# Shaping a minibinder against a Fur family regulator

The target, a Fur family transcriptional regulator from a Flammeovirgaceae bacterium, presents a site where greasy side chains lie among charged groups and loop backbone. A binder must cover the nonpolar surface while finding partners for the polar atoms it takes away from water.

Target sequence: MSSANKVTKANIKKLLRTRNLKATELRLVLLKIISSFNKAVSYQEIQNSLIKFDRVTLYRTLNTFVERGILHKIILEDHQNFYALCSMECTVDKHQCQHIHFQCNQCKEVLCLESREPIELDISNHFVDDIEITASGLCQDCHN

Starting binder, 67 residues: PPSFRREARMILISILVLVEEGKLTEEEVRKKLIEVYERLPEKYRDKFEKYFEEGFDLEEILEEFLN

The binder's first helix lies across target Leu28, Val29, Ile33 and Phe37, with the following loop and second helix near target Ile51. Each mutant is compared with the template, the best design so far. Every structure and verdict here is a computer prediction, with no bench measurement behind it.

## 1. Tryptophan in place of Glu21

Binder Glu21, in the first helix, forms a salt bridge with target Lys9 and rests against Leu28. Tryptophan here is predicted to be harmful. The mutant has no reliable placement on the target, perhaps because a bulky, neutral ring cannot replace the charge pair.

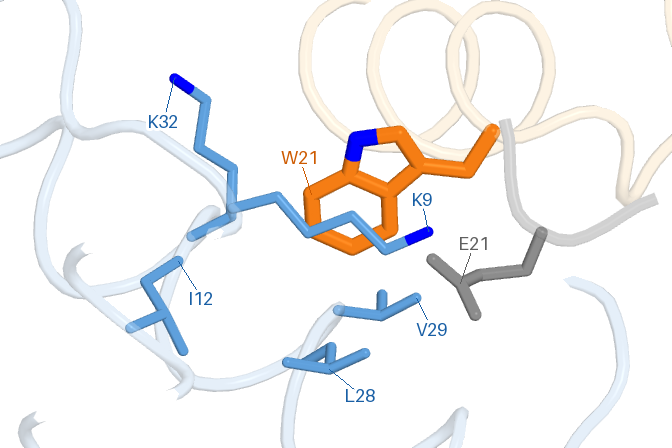
Tryptophan (orange) replaces Glu21 (gray) near target Lys9, Leu28 and Lys32 (blue). Only one of the repeated predictions is pictured each time, with dashes for its possible hydrogen bonds; only those that persist from model to model count as bonds in the text.

## 2. Isoleucine in place of Leu24

Leu24, in the loop after the binder's first helix, leans on target Ile51. The swap is predicted to be harmless. Isoleucine keeps that contact, as one might expect of an equally sized aliphatic side chain. The template keeps leucine.

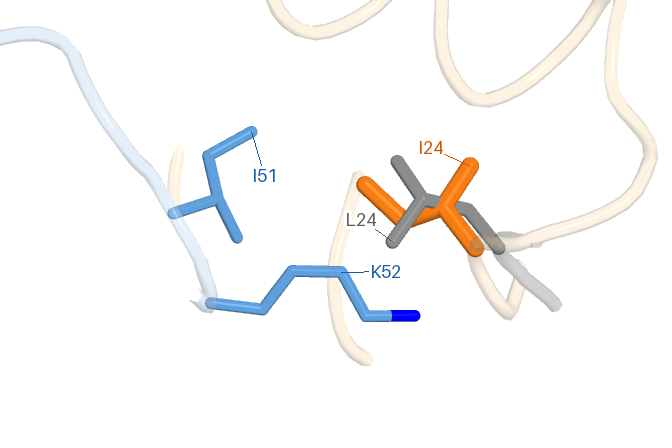
Isoleucine replaces Leu24 near target Ile51 and Lys52.

## 3. Aspartate in place of Lys32

From the second helix, binder Lys32 lies against target Ile51. Reversing its charge is predicted to be helpful, and Asp32 enters the template.

The aspartate meets target Lys52 in a salt bridge. Binder Glu7 gains a hydrogen bond to target Asn48, and binder Arg39 gains one to that residue's backbone, while binder Ile15 and Leu18 leave Ile51. A short acid probably suits the neighborhood of Lys52 better than another positive charge.

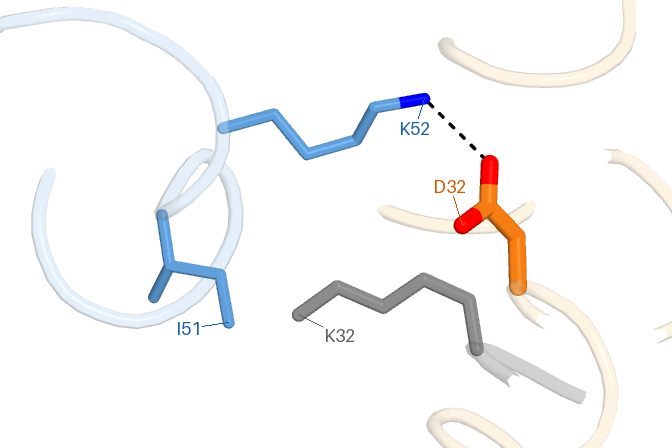
Aspartate replaces binder Lys32 near target Ile51 and Lys52.

## 4. Tryptophan in place of Met10

Binder Met10 sits in the first helix, surrounded by target Ile33, Phe37, Val41, Glu45 and Ser49. Tryptophan is predicted to be severely harmful, and no dependable complex emerges. Methionine can bend to fit its neighbors, whereas a broad, rigid indole probably cannot be accommodated.

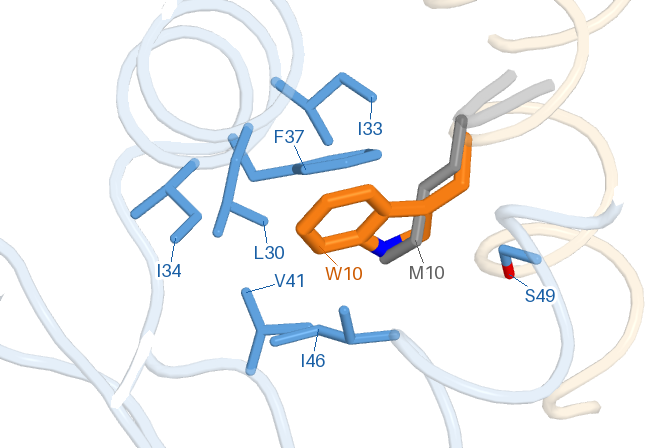
Tryptophan replaces Met10 near target Ile33, Phe37, Val41 and Ser49.

## 5. Aspartate in place of Glu7

Early in the first helix, binder Glu7 hydrogen-bonds to target Asn48. Shortening it is predicted to be harmful. Aspartate loses that bond and sits close to target Glu45, so the likely cost is repulsion between the acids along with the missing partner.

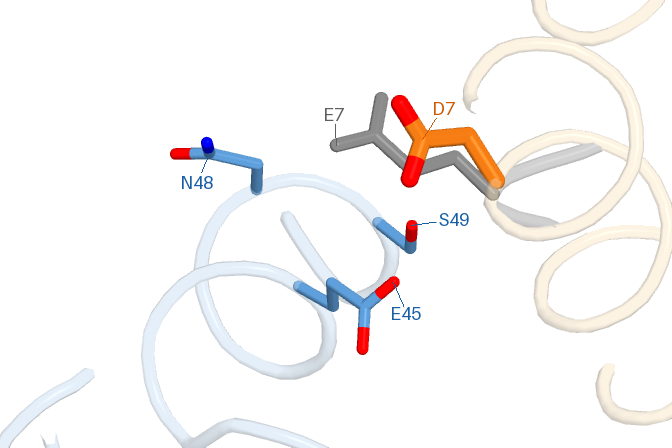
Aspartate replaces Glu7 near target Glu45, Asn48 and Ser49.

## 6. Arginine in place of Glu63

Glu63, in the binder's fourth helix, has no lasting contact with the target. This charge reversal is predicted to be harmless. Arginine also finds no steady partner, which probably explains the indifference, and the template stays as it is.

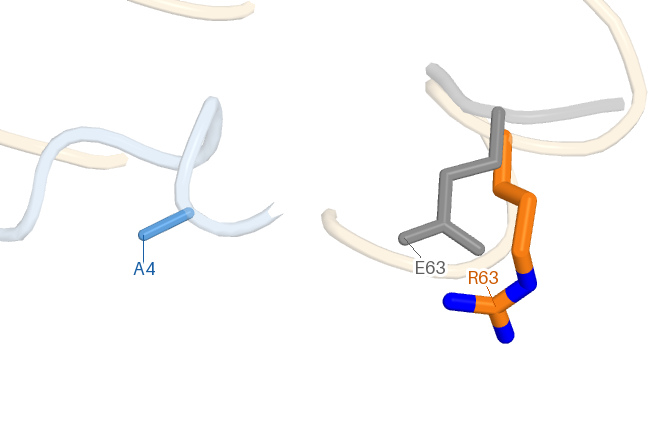
Arginine replaces Glu63, shown with target Ala4.

## 7. Valine in place of Glu20

Binder Glu20, late in the first helix, only grazes target Lys9. The prediction for valine is that it is very harmful. It grazes Lys9 too, so the contacts do not explain the result. Lost electrostatic attraction and valine's poorer fit to helical geometry are both possibilities.

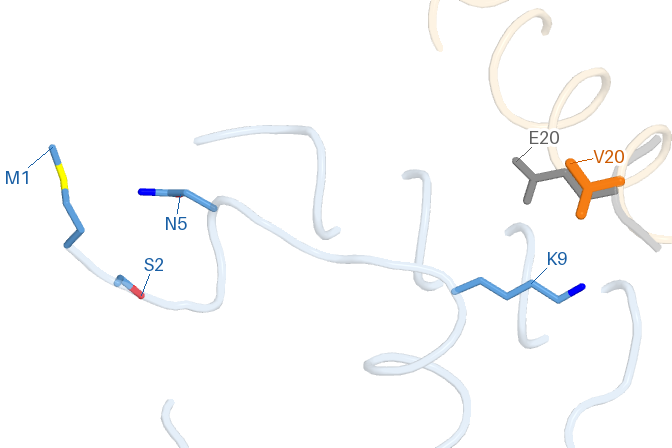
Valine replaces Glu20 near target Asn5 and Lys9.

## 8. Glutamate in place of Asp32

Binder Asp32 rests on target Lys52 and pairs with its charge. Adding a methylene group is predicted to be harmful.

Glutamate lies against target Ile51 instead, and the binder shifts. The salt bridge goes, as do the hydrogen bonds from binder Glu7 and Arg39 to target Asn48. Binder Ser14 gains a hydrogen bond to the target's Ser49 backbone, the binder's Lys23 backbone bonds to target Lys52, and binder Leu18 regains Ile51. This resembles the starting arrangement, suggesting that length matters here as well as charge.

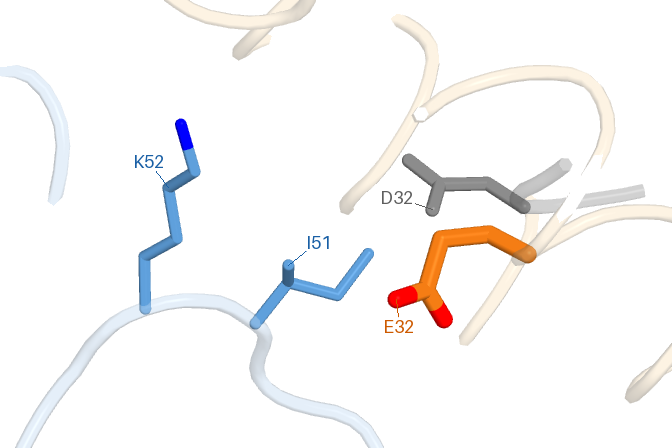
Glutamate replaces Asp32 near target Ile51 and Lys52.

## 9. Valine in place of Ile11

In the first helix, binder Ile11 touches target Ser49. Trimming it is predicted to be harmless. Valine keeps the contact, so the extra carbon seems dispensable. Binder Glu7, Met10 and Glu35 newly touch target Glu45, Ile46 and Ile51, respectively, without a net benefit. Ile11 stays.

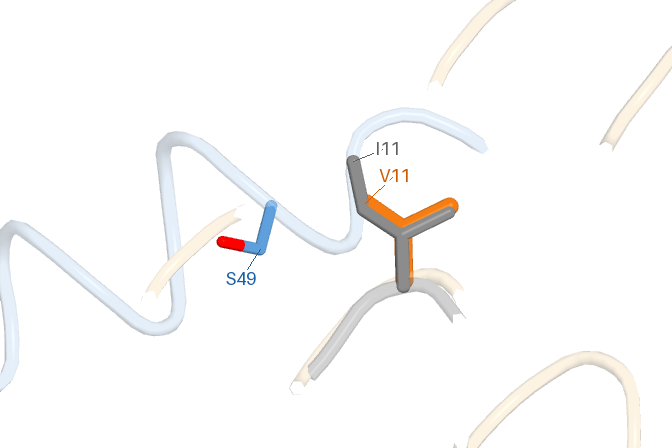
Valine replaces Ile11 beside target Ser49.

## 10. Glutamine in place of Ser14

Binder Ser14, midway along the first helix, contacts target Val29. Glutamine is predicted to be helpful and joins Asp32 in the template.

It reaches target Val29, Leu50, Lys52 and Phe53, and hydrogen-bonds to the backbone of Ser49, Ile51 and Lys52. Binder Leu18 gains contact with target Lys52 and binder Asp32 with Ile51, while binder Glu7 loses its bond to Asn48. An amide can both donate and accept hydrogen bonds, which may suit this loop, although extra contacts need not always bring a net gain.

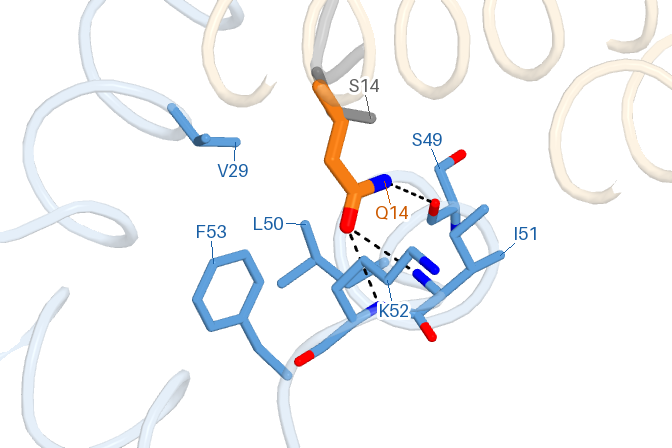
Glutamine replaces Ser14 near target Val29 and the loop from Ser49 to Phe53.

## 11. Alanine in place of Lys23

Lys23, in the binder's loop, lies along target Glu25 and forms a salt bridge with it. Cutting it back to alanine is predicted to be strongly harmful. The binder's position becomes uncertain, plausibly because a methyl group offers neither the reach nor the charge to hold Glu25.

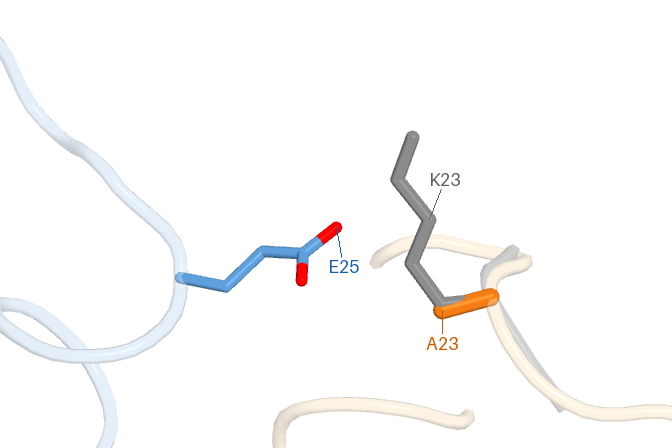
Alanine replaces Lys23 near target Glu25, with the mutant laid onto the template's pose.

## 12. Tyrosine in place of Leu24

In the current template, binder Leu24 just brushes target Lys52. Tyrosine at this loop position is predicted to be harmful. Its ring settles on Lys52 while binder Gln14 loses its side-by-side packing with that residue, so the added bulk may disturb the neighboring fit.

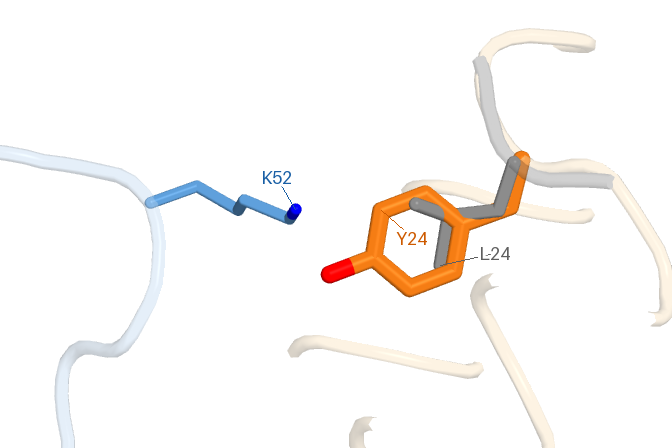
Tyrosine replaces Leu24 beside target Lys52.

## 13. Lysine in place of Arg6

Binder Arg6, in the first helix, rests on target Phe37, hydrogen-bonds to the Ala40 backbone and pairs with Glu45. Lysine is predicted to be harmless. It gives up the backbone bond but keeps Phe37 and Glu45 and adds a salt bridge to target Glu109. A long cation of either kind seems adequate, and Arg6 remains.

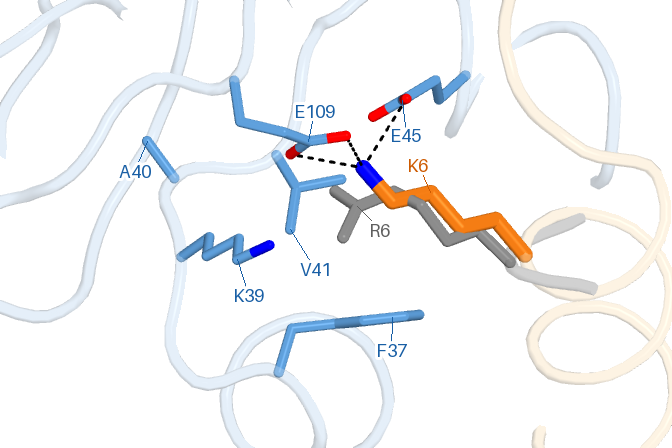
Lysine replaces Arg6 near target Phe37, Ala40, Glu45 and Glu109.

## 14. Asparagine in place of Ser3

Ser3, at the start of the binder's first helix, makes no persistent target contact. With asparagine the predicted effect is neutral, a harmless change that is not kept. Asn3 skims target Glu45 and binder Glu35 meets Ile51, apparently too little to matter.

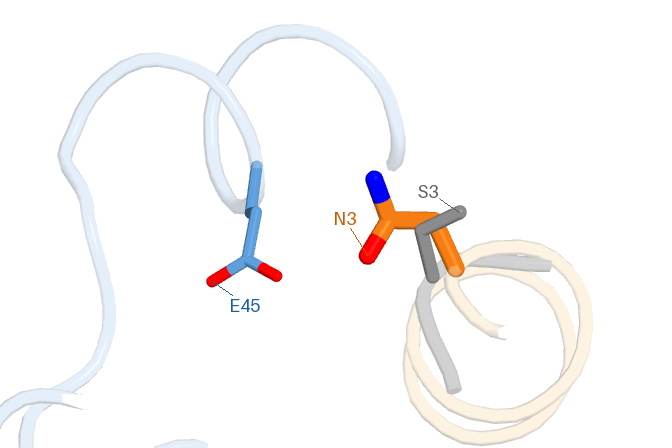
Asparagine replaces Ser3 near target Glu45.

## 15. Phenylalanine in place of Leu24

Binder Leu24 still has only a glancing contact with target Lys52. Phenylalanine is predicted to be highly harmful.

Like tyrosine, it presses on Lys52 and costs binder Gln14 its packing there, although binder Ile11, Gln14 and Ile15 gain contact with target Ile51. Since isoleucine is tolerated in the starting design, aromatic bulk is the likely problem. The contacts leave unclear why phenylalanine fares worse than tyrosine.

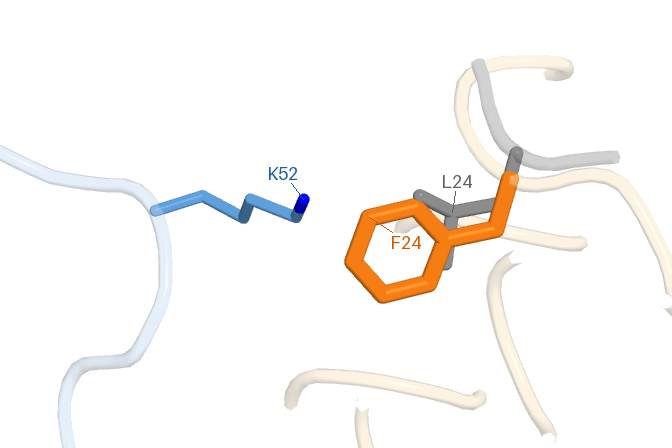
Phenylalanine replaces Leu24 beside target Lys52.

## 16. Methionine in place of Leu18

From the first helix, binder Leu18 touches target Glu25, Lys52 and Phe53. Methionine is predicted to be a harmless alternative. It keeps Glu25 and Phe53 but lets go of Lys52, suggesting that a similarly sized nonpolar chain suffices. Leucine stays in the template.

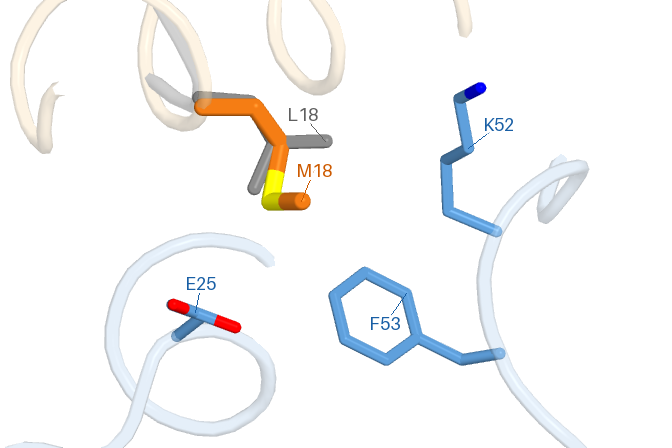
Methionine replaces Leu18 near target Glu25, Lys52 and Phe53.

## 17. Methionine in place of Leu66

Leu66, in the binder's C-terminal tail, has no stable contact with the target. The substitution is predicted to be helpful, and Met66 is carried forward. It only brushes target Ser36, while binder Glu35 gains contact with target Ile51 and binder Met10 loses Val41. These modest changes do not clearly explain the gain.

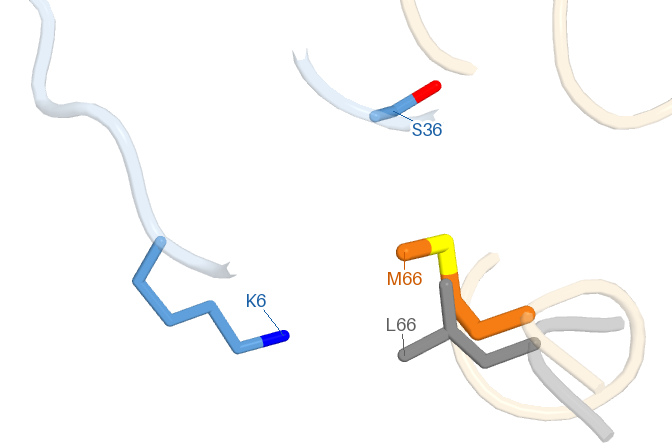
Methionine replaces Leu66 near target Lys6 and Ser36.

## 18. Isoleucine in place of Lys23

Binder Lys23 continues to lie against target Glu25 in a salt bridge. Isoleucine is predicted to be very harmful. As with alanine, no trustworthy binding arrangement is found. Nonpolar bulk does not stand in for lysine, which points to its charge or flexible reach as the important feature.

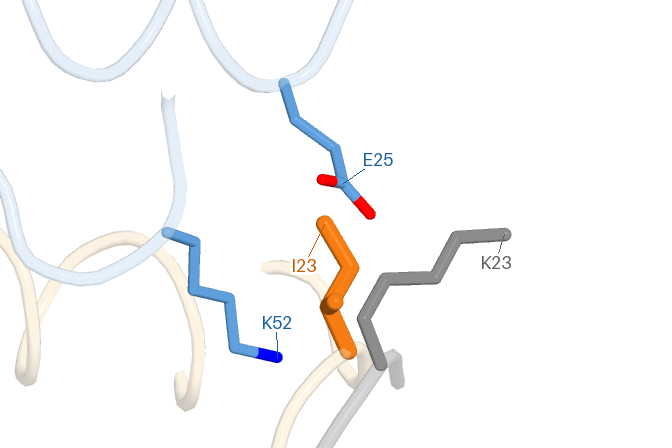
Isoleucine replaces Lys23 near target Glu25 and Lys52.

## 19. Serine in place of Gln14

Binder Gln14 touches target Val29, Leu50, Lys52 and Phe53 and bonds to the loop's backbone. Restoring serine is predicted to be harmless, and the template keeps glutamine.

Serine retains only Val29. Binder Leu18 also loses target Lys52 and Phe53, and binder Asp32 loses Ile51. The contacts do not explain why this costs so little. Glutamine's earlier advantage may depend on the background, which now includes Met66, or may be less firm than it first appears.

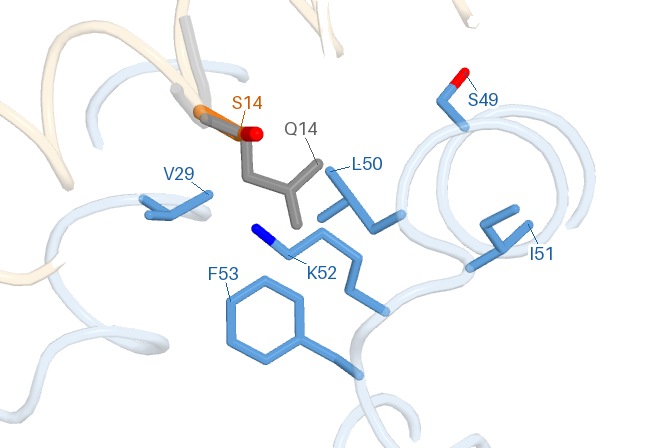
Serine replaces Gln14 near target Val29 and the loop from Ser49 to Phe53.

## What this target wants from a binder

The best design carries Gln14, Asp32 and Met66, and its confidently modelled interface is predicted to be far better than the starting one.

Final binder: PPSFRREARMILIQILVLVEEGKLTEEEVRKDLIEVYERLPEKYRDKFEKYFEEGFDLEEILEEFMN

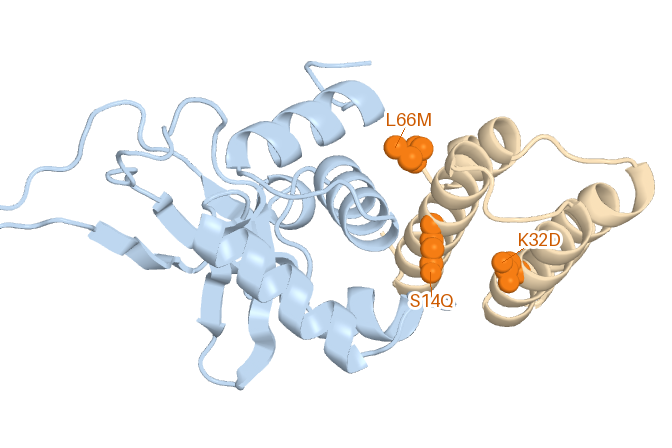
The final complex, with the target pale blue, the binder pale orange and the side chains that differ from the start as orange spheres.

The predictions favor a first helix with a nonpolar face of moderate size. Binder Met10 fits against target Ile33 and Phe37, and positions 11 and 18 tolerate similar nonpolar residues. Binder Ile13 and Val17 cover target Leu28, Val29, Lys32 and Ile33, and binder Arg9 bonds to the Ser36 backbone, though these positions are untested.

Around that face, the predictions favor matched charges: arginine or lysine at binder position 6 for target Glu45 and Glu109, lysine at 23 for target Glu25, and the short aspartate at 32 for target Lys52. Binder Glu20 and Glu21 both pair with target Lys9 in the final model, and Glu21 also reaches Lys13. Glutamine at 14 suits the target's loop backbone but appears optional, while the preference for Met66 remains unexplained.

The predictions argue against tryptophan at binder position 10, aromatic rings at 24, and nonpolar replacements for the charges at 20, 21 and 23. They also warn against treating the acids as interchangeable, favoring glutamate at 7 and aspartate at 32.